# Designing a minibinder for a DUF4258 domain-containing protein

The target was a DUF4258 domain-containing protein from Planctomycetales.

Target sequence: MQVIWNYEPGENVAHIEEHGLTVEDVEFVLENYESEGISHSSHRPCVFGYTPDQVYIIVVYDPIDENTVYPITAYEVAEP

Starting binder sequence: MSEAERKKARLAEIIKRAFEGEFPDFREEIEAALREAIVAVGKERPALGRRFARKKQDFSKAFDEGDLDTVEVVLYGVQGLIRQ

Backbone model:
Amino acid sequence: MQVIWNYEPGENVAHIEEHGLTVEDVEFVLENYESEGISHSSHRPCVFGYTPDQVYIIVVYDPIDENTVYPITAYEVAEP
Amino acid sequence: MSEAERKKARLAEIIKRAFEGEFPDFREEIEAALREAIVAVGKERPALGRRFARKKQDFSKAFDEGDLDTVEVVLYGVQGLIRQ
């Protein structure tokens, strides 16, 4: 799986970092998620999982192609 | 039930109603309920109250930016805090 990151201000890396998360956190969860869902707001796919530091997060993303995703946002949420 | 628990319960109910309807229309109601929870929780557990305050900040900013996916995931985070 390839993950697209835009490091310009106001782009997806900035959004991730504003929430106290890193590129590594999001990539780990995209590869090692516990469950899947669909965003209510945009109908984008999302995944839920633990970061390497054991923080449970949601990652909302755009599927670009069968092996490539673009993360939209991520945030800490309660474990199920 | 303590004031903190009542305010958390009210906030939870409002968020549930928002997801059953059009949650962007509930912005003011959610922000008001968050302010009440921040104060009530903060009296008993200051650190937890500050976590609710950070959630309100994230919620309001995401709304101001029109970032509805982030608004939605912040609400999931608020639901998690309510359970603590």
């Amino acid at each position: 799986m390839q993950v697209i990151w835009n490091y310009e201000p106001g782009e997806n890396v900035a959004h991730i970092e504003e929430h106290g998360l890193t590129v590594e956190d999001v990539e780990f969860v995209l590869e090692n998620y516990e469950s899947e869902g669909i965003s209510h707001s945009s109908h984008r796919p999302c995944v839920f999982g633990y970061t390497p530091d054991q923080v449970y997060i949601i990652v909302v993303y755009d599927p670009i192609d069968e092996n490539t995703v673009y993360p939209i946002t991520a945030y800490e949420v309660a474990e199920p | 039930m303590s004031e903190a628990e009542r305010k958390k319960a009210r906030l939870a109910e409002i968020i549930k109603r928002a997801f059953e309807g059009e949650f962007p229309d509930f912005r003011e109601e959610i922000e008001a309920a968050l302010r009440e929870a921040i104060v009530a929780v903060g009296k008993e557990r200051p650190a937890l109250g500050r976590r609710f305050a950070r959630k309100k900040q994230d919620f309001s900013k995401a709304f101001d930016e029109g970032d509805l996916d982030t608004v939605e995931v912040v609400l999931y985070g608020v639901q998690g805090l309510i359970r603590q």

All structures and binding effects described here were computed rather than measured, and they may be mistaken.

## The surface around target Y75 and I58

The first variant carried V74I, in the binder's fourth helix, and was predicted to bind far worse than its parent, the starting design. Both valine and isoleucine rested against target Y75, but the contacts around them shifted. Binder K55 gained a hydrogen bond to that tyrosine, binder D58 stopped packing against it, and binder F23 lost its packing with target H40. One extra methylene group apparently disturbed a closely fitted site.

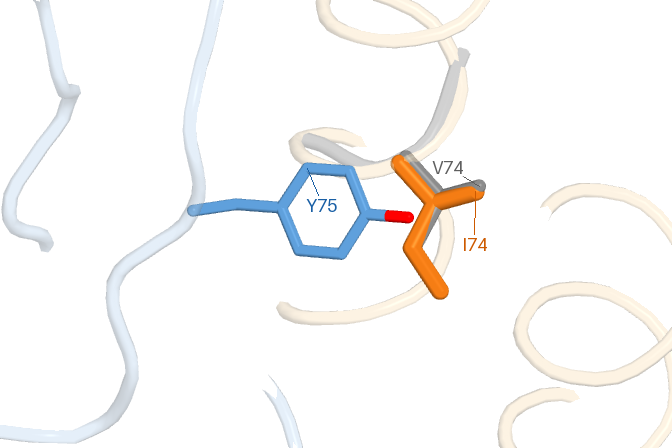
Binder swap V74I beside target Y75, with the old side chain in gray, the new one in orange and the target in blue. These views use one predicted model apiece and draw its polar contacts as dashes; the discussion ignores those that don't recur across predictions.

Combining K55V in the third helix with V74W gave a large predicted loss. In the parent, both positions lay against target Y75, whereas the variant could not be placed reliably on the target. Tryptophan may have been too bulky for a site that had not accepted isoleucine, although its effect could not be separated from that of K55V.

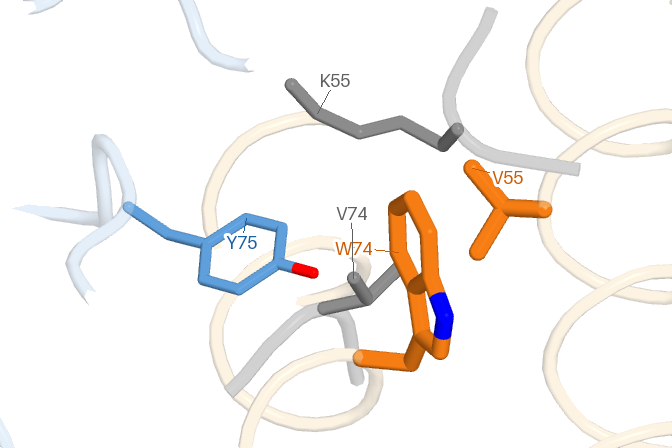
Binder swaps V74W and K55V with target Y75.

The single swap V73Y, in the fourth helix, was strongly disfavored by the calculation. The valine had made nonpolar contact with target I58 and Y75, and with tyrosine there, no dependable model of the complex emerged. A large ring tipped with a hydroxyl group probably could not fit where a compact hydrophobic side chain had met the target's strands.

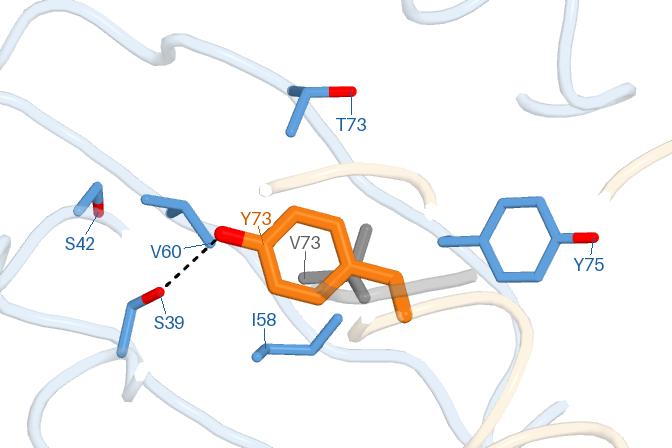
Binder swap V73Y among target S39, S42, I58, V60, T73 and Y75.

## The edges near target E18 and A78

R54K, in the third helix, was predicted to stabilize the complex, and this variant became the parent. Like the arginine before it, the lysine donated a hydrogen bond to the backbone of target E18, in a target helix. The swap kept the positive charge on a smaller end group, but the unchanged contact did not explain the gain.

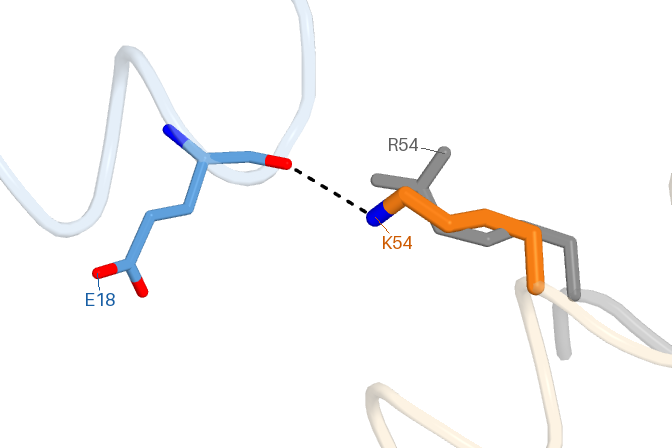
Binder swap R54K next to target E18.

Together, A47R and R83E brought a predicted gain, and both were carried forward. Binder position 47, in the third helix, had no lasting contact with the target in either form. Near the end of the fourth helix, R83 had grazed target A78 and E79, while its replacement grazed only A78. Such marginal contacts offered no clear explanation, and neither swap could be credited alone.

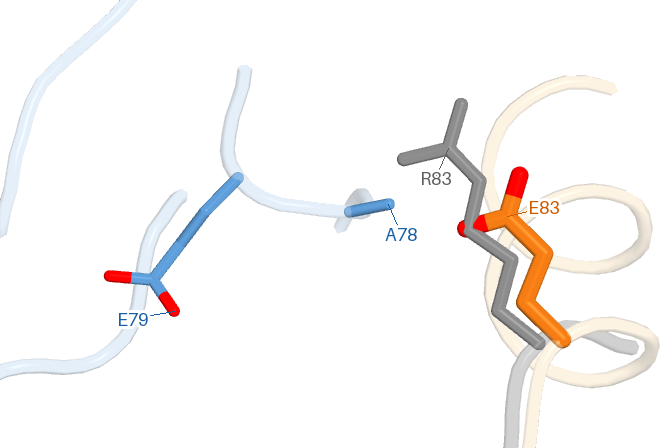
Binder swap R83E near target A78 and E79.

## The target's S39 to S42 segment and neighboring strands

A variant with D58L and E72S was expected to hurt binding severely. Binder D58, in the third helix, had leaned on target Y75 and formed a hydrogen bond with it. Binder E72, in the fourth, had lain against target S39 and H40, making hydrogen bonds to S39 and S41 and to the backbone of H40 and S41. The variant had no trustworthy bound arrangement. Either swap could have been responsible, since a leucine side chain cannot form hydrogen bonds and serine lacks the reach and charge of glutamate.

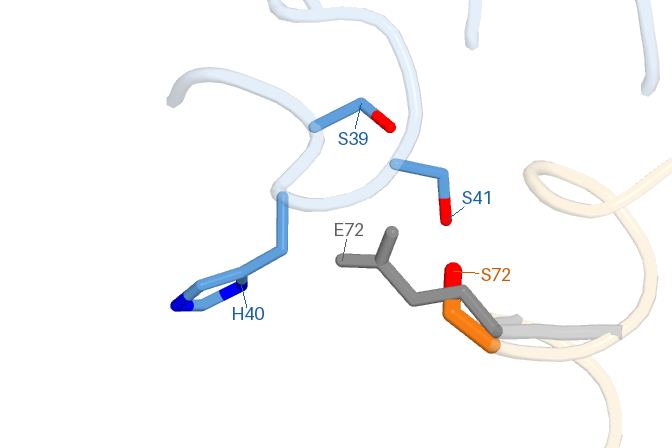
Binder swap E72S with target S39, H40 and S41, shown with the variant laid onto the parent's pose.

With V73K and V74M, the design was predicted to bind far worse. The adjacent valines had together covered target I58 and Y75, and without them the binder's position became uncertain. Burying a lysine charge against this hydrophobic patch would probably be costly, and the longer methionine may have added crowding.

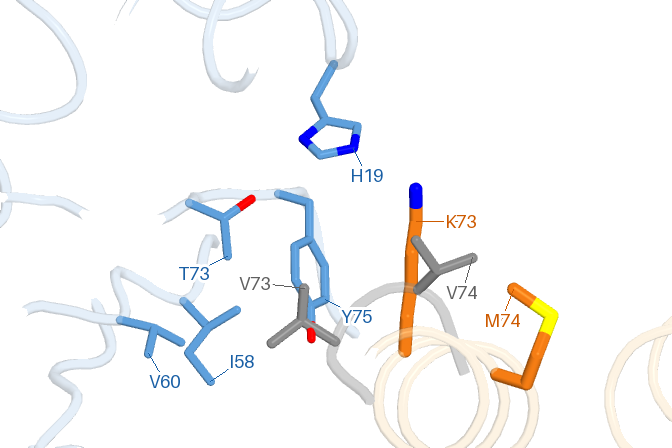
Binder swaps V73K and V74M among target H19, I58, V60, T73 and Y75.

Pairing V73L with G80V also produced a large predicted loss. Binder V73 had fitted against target I58 and Y75, while G80, farther along the same helix, had only brushed target A78. No reliable complex was available to show the new contacts. Because leucine is also hydrophobic, the result suggested that shape mattered at position 73, though G80V may have contributed.

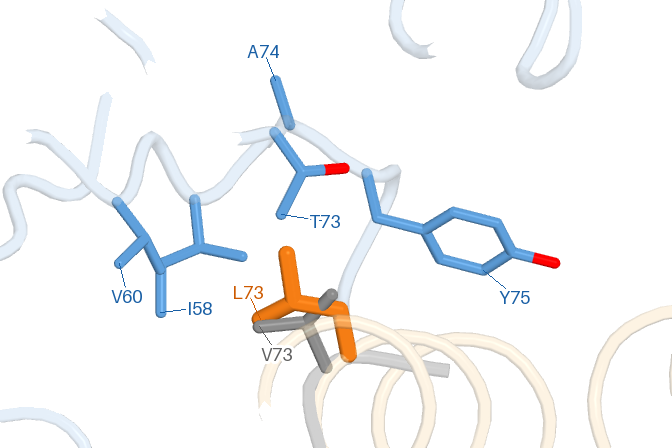
Binder swap V73L with target I58, V60, T73, A74 and Y75.

The swaps R35E and K55A were favored by the calculation, and both passed into the new parent. Binder position 35, in the second helix, made no persistent target contact before or after. At position 55, lysine had lain along target Y75, which alanine scarcely reached, and a salt bridge appeared between binder R51 and target E76. Removing the long, positive lysine may have let this arginine, one helical turn away, approach the glutamate, but the two swaps were not tested separately.

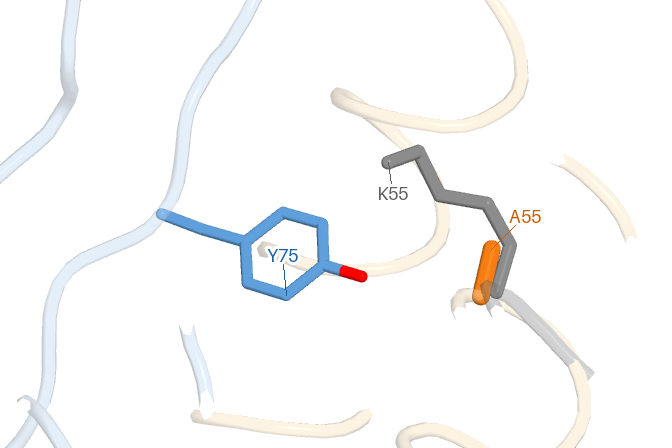
Binder swap K55A beside target Y75.

F23D with E72N was predicted to destabilize the complex. Binder F23, in the second helix, had only a glancing contact with target S41 in this parent, and aspartate made no steady contact at all. Asparagine at position 72 merely skimmed target S39 and S41, giving up the glutamate's hydrogen bonds, and binder Y76 lost its packing against target I58. The shorter, neutral amide seemed a poor substitute for a carboxylate among these hydroxyl and backbone groups.

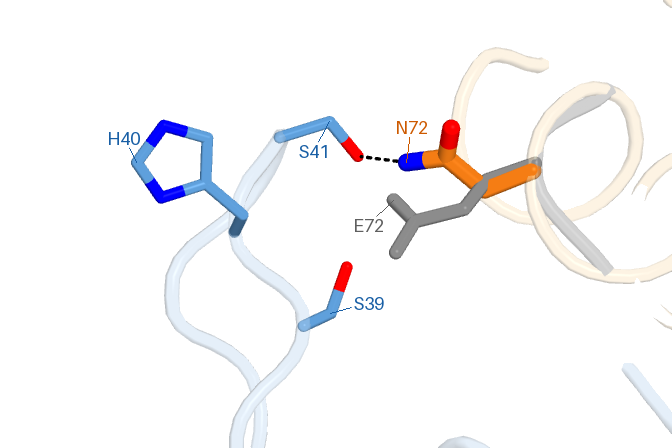
Binder swap E72N facing target S39, H40 and S41.

## The flanks of target Y75 and positions beyond the interface

L68I and G77F, both in the fourth helix, led to a predicted loss. Binder L68 had made a backbone hydrogen bond to target S41, whereas isoleucine instead nestled against target S41 and S42. Binder G77 had lightly touched target Y75, E76 and V77, and phenylalanine made fuller contact with the first two. Meanwhile, binder T70 lost its packing against target T73. The added bulk may have shifted the helix, creating new contacts at the expense of existing ones.

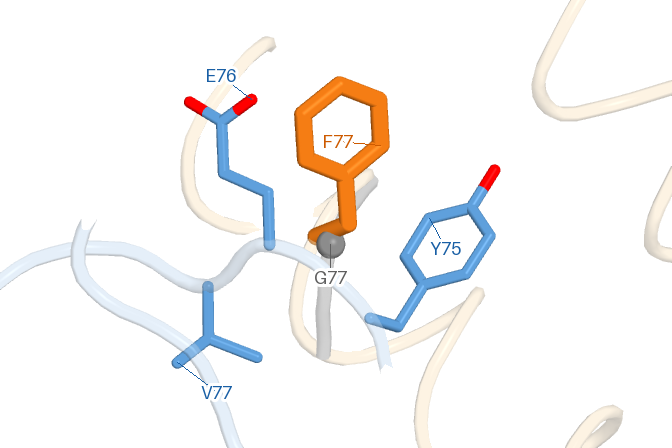
Binder swap G77F alongside target Y75, E76 and V77.

The variant bearing F23Y and A55L was predicted to bind much worse than the parent. Tyrosine gave up the faint contact of binder F23 with target S41, while leucine pressed against target Y75 more fully than alanine had. Binder E72 and Y76 gained hydrogen bonds to target H40, yet the packing between binder T70 and target T73 disappeared again. The result was consistent with a preference for a small residue at position 55, without isolating it, and showed that added contacts need not improve a prediction.

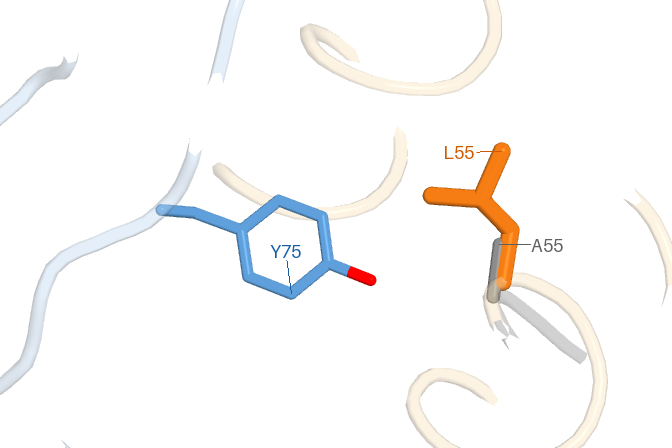
Binder swap A55L next to target Y75.

A37V left predicted binding essentially unchanged, and the parent was retained. Neither alanine nor valine at this second-helix position made steady contact with the target, which probably explained why the extra bulk mattered so little.

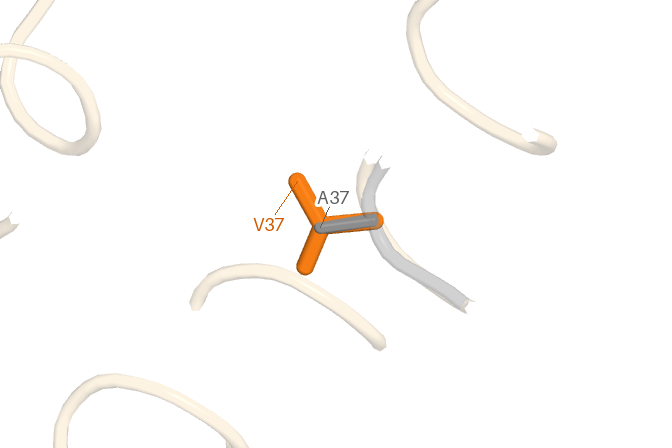
Binder swap A37V, with no target residue close enough to be drawn.

For L68S combined with G80N, the calculation showed no clear preference, so neither swap was kept. Serine preserved the hydrogen bond from the binder's backbone to target S41, an interaction that did not require the leucine side chain. Asparagine settled against target V77 and A78, where glycine had hardly reached A78, and binder V73 gained packing with target T73. These additions either contributed little or were offset by costs that the contacts did not reveal.

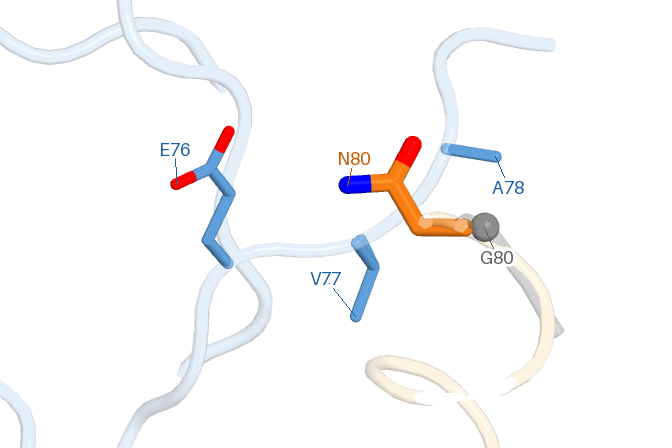
Binder swap G80N near target E76, V77 and A78.

Introducing D58S and G77A was predicted to destabilize the complex greatly. Serine kept both the hydrogen bond and the packing that aspartate had made with target Y75, and alanine met target Y75 and V77 more closely than glycine had. The losses lay elsewhere: binder K54 no longer bonded to the backbone of target E18, and binder T70 and Y76 lost their packing against target T73 and V77, respectively. Even a methyl group at position 77 may have displaced the helix, although removing the charge at position 58 could also have mattered.

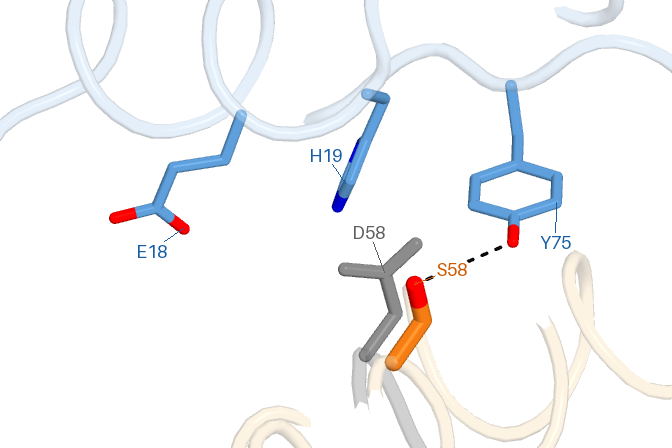
Binder swap D58S with target E18, H19 and Y75.

R51K together with G77R was heavily disfavored by the calculation. In the parent, binder R51 formed the salt bridge to target E76, and binder G77 lay just within reach of target Y75, E76 and V77. The variant yielded no convincing placement. Lysine kept the charge at position 51 but shortened its reach, while arginine probably crowded position 77. Every replacement of this glycine accompanied a predicted loss, though always alongside another swap.

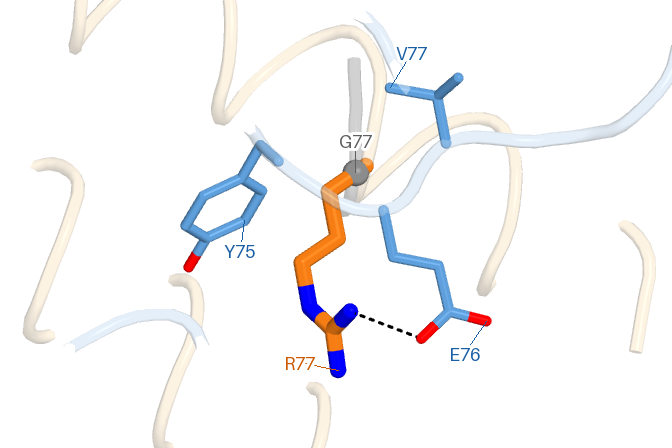
Binder swap G77R beside target Y75, E76 and V77.

## The target's serine cluster and the binder's periphery

A variant containing D69E and V74A showed a large predicted loss. At binder position 69, in the fourth helix, glutamate retained the aspartate's hydrogen bonds to target S39 and S42, its salt bridge with R44 and its contact with V60, and also reached target I72. Alanine at position 74, however, nearly lost touch with target Y75. Binder V73 gained packing with target T73 as binder T70 lost it, and binder E72 stopped packing against target S39. A gap left by alanine, strain from the longer glutamate, or both could have accounted for the result.

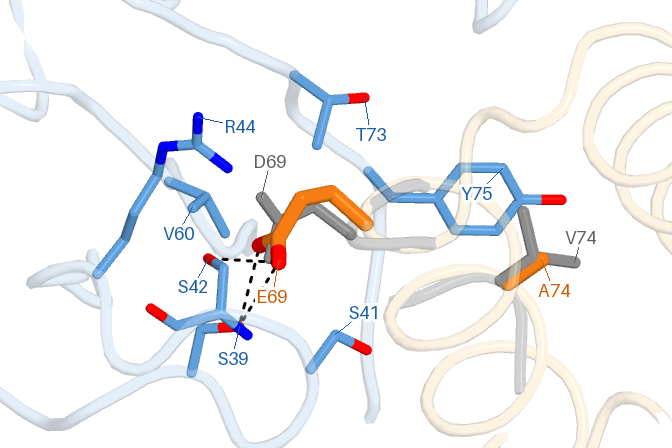
Binder swaps D69E and V74A among target S39, S41, S42, R44, V60, T73 and Y75.

On its own, E72R was expected to hurt binding greatly. The parent's glutamate had formed a hydrogen-bond network with target S39, H40 and S41, and the arginine variant could not be positioned with any certainty. Arginine is longer, positive and a hydrogen-bond donor, so it probably could not serve a site suited to an acceptor. This agreed with the predicted losses in the variants carrying serine or asparagine here.

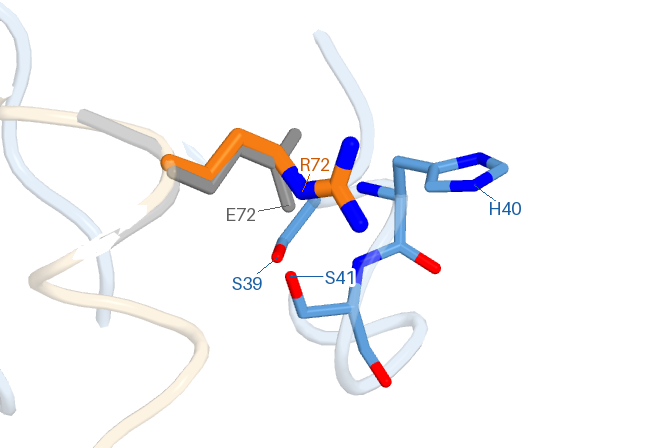
Binder swap E72R with target S39, H40 and S41, shown with the variant superimposed on the parent's pose.

F63L made no appreciable difference to predicted binding and was not carried forward. Although the third helix contributed to the interface, neither phenylalanine nor leucine at this position engaged the target consistently. Exchanging one hydrophobic side chain for another there appeared to be tolerated.

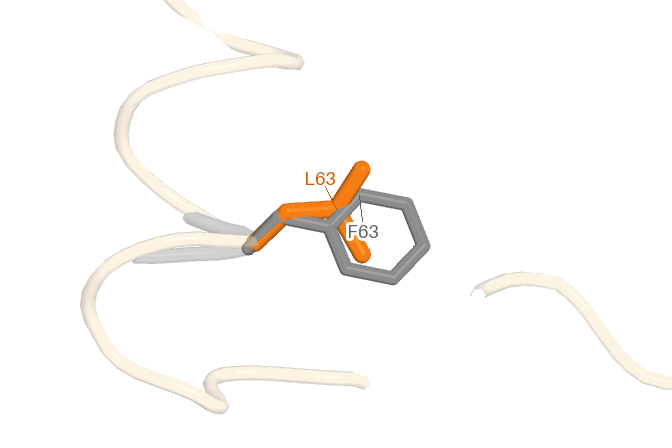
Binder swap F63L, with no target residue near enough to be shown.

## The whole interface

The best design carried R35E, A47R, R54K, K55A and R83E. It was predicted to bind far better than the starting design, and its interface was modelled with confidence.

Final binder sequence: MSEAERKKARLAEIIKRAFEGEFPDFREEIEAALEEAIVAVGKERPRLGRRFAKAKQDFSKAFDEGDLDTVEVVLYGVQGLIEQ

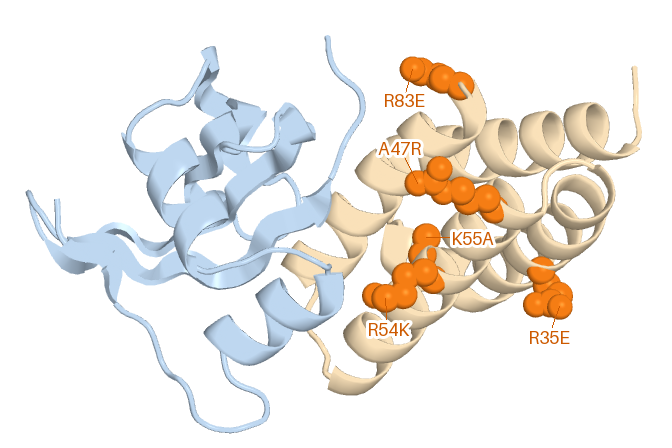
The whole final complex, with the target in pale blue, the binder in pale orange and the side chains that differ from the start as orange spheres.

The predictions favored a binder whose fourth helix combined acidic anchors with compact hydrophobic side chains. Glutamate at binder position 72 engaged target S39, H40 and S41, while aspartate at 69 engaged target S39, S42 and R44. Valines at 73 and 74 suited the surface formed by target I58 and Y75. Around them, binder T70 met target T73, binder Y76 lay against target I58 and V77, and glycine at 77 appeared to leave room for a close approach. Binder position 68 bonded to target S41 through its backbone.

The third helix supplied polar support, with binder R51 paired to target E76, binder K54 and K61 to target E18, binder D58 to target Y75, and binder E65 to target H15. The calculation preferred lysine to arginine at 54 and, on the weaker evidence of paired swaps, a small residue at 55.

The predictions argued against enlarging either central valine or replacing the carboxylate at 72. Less directly, they also argued against adding a side chain at 77 or loosening the fit of binder T70 against target T73. The favored swaps all lay at the edge of the interface or outside it, and left its closely fitted center intact.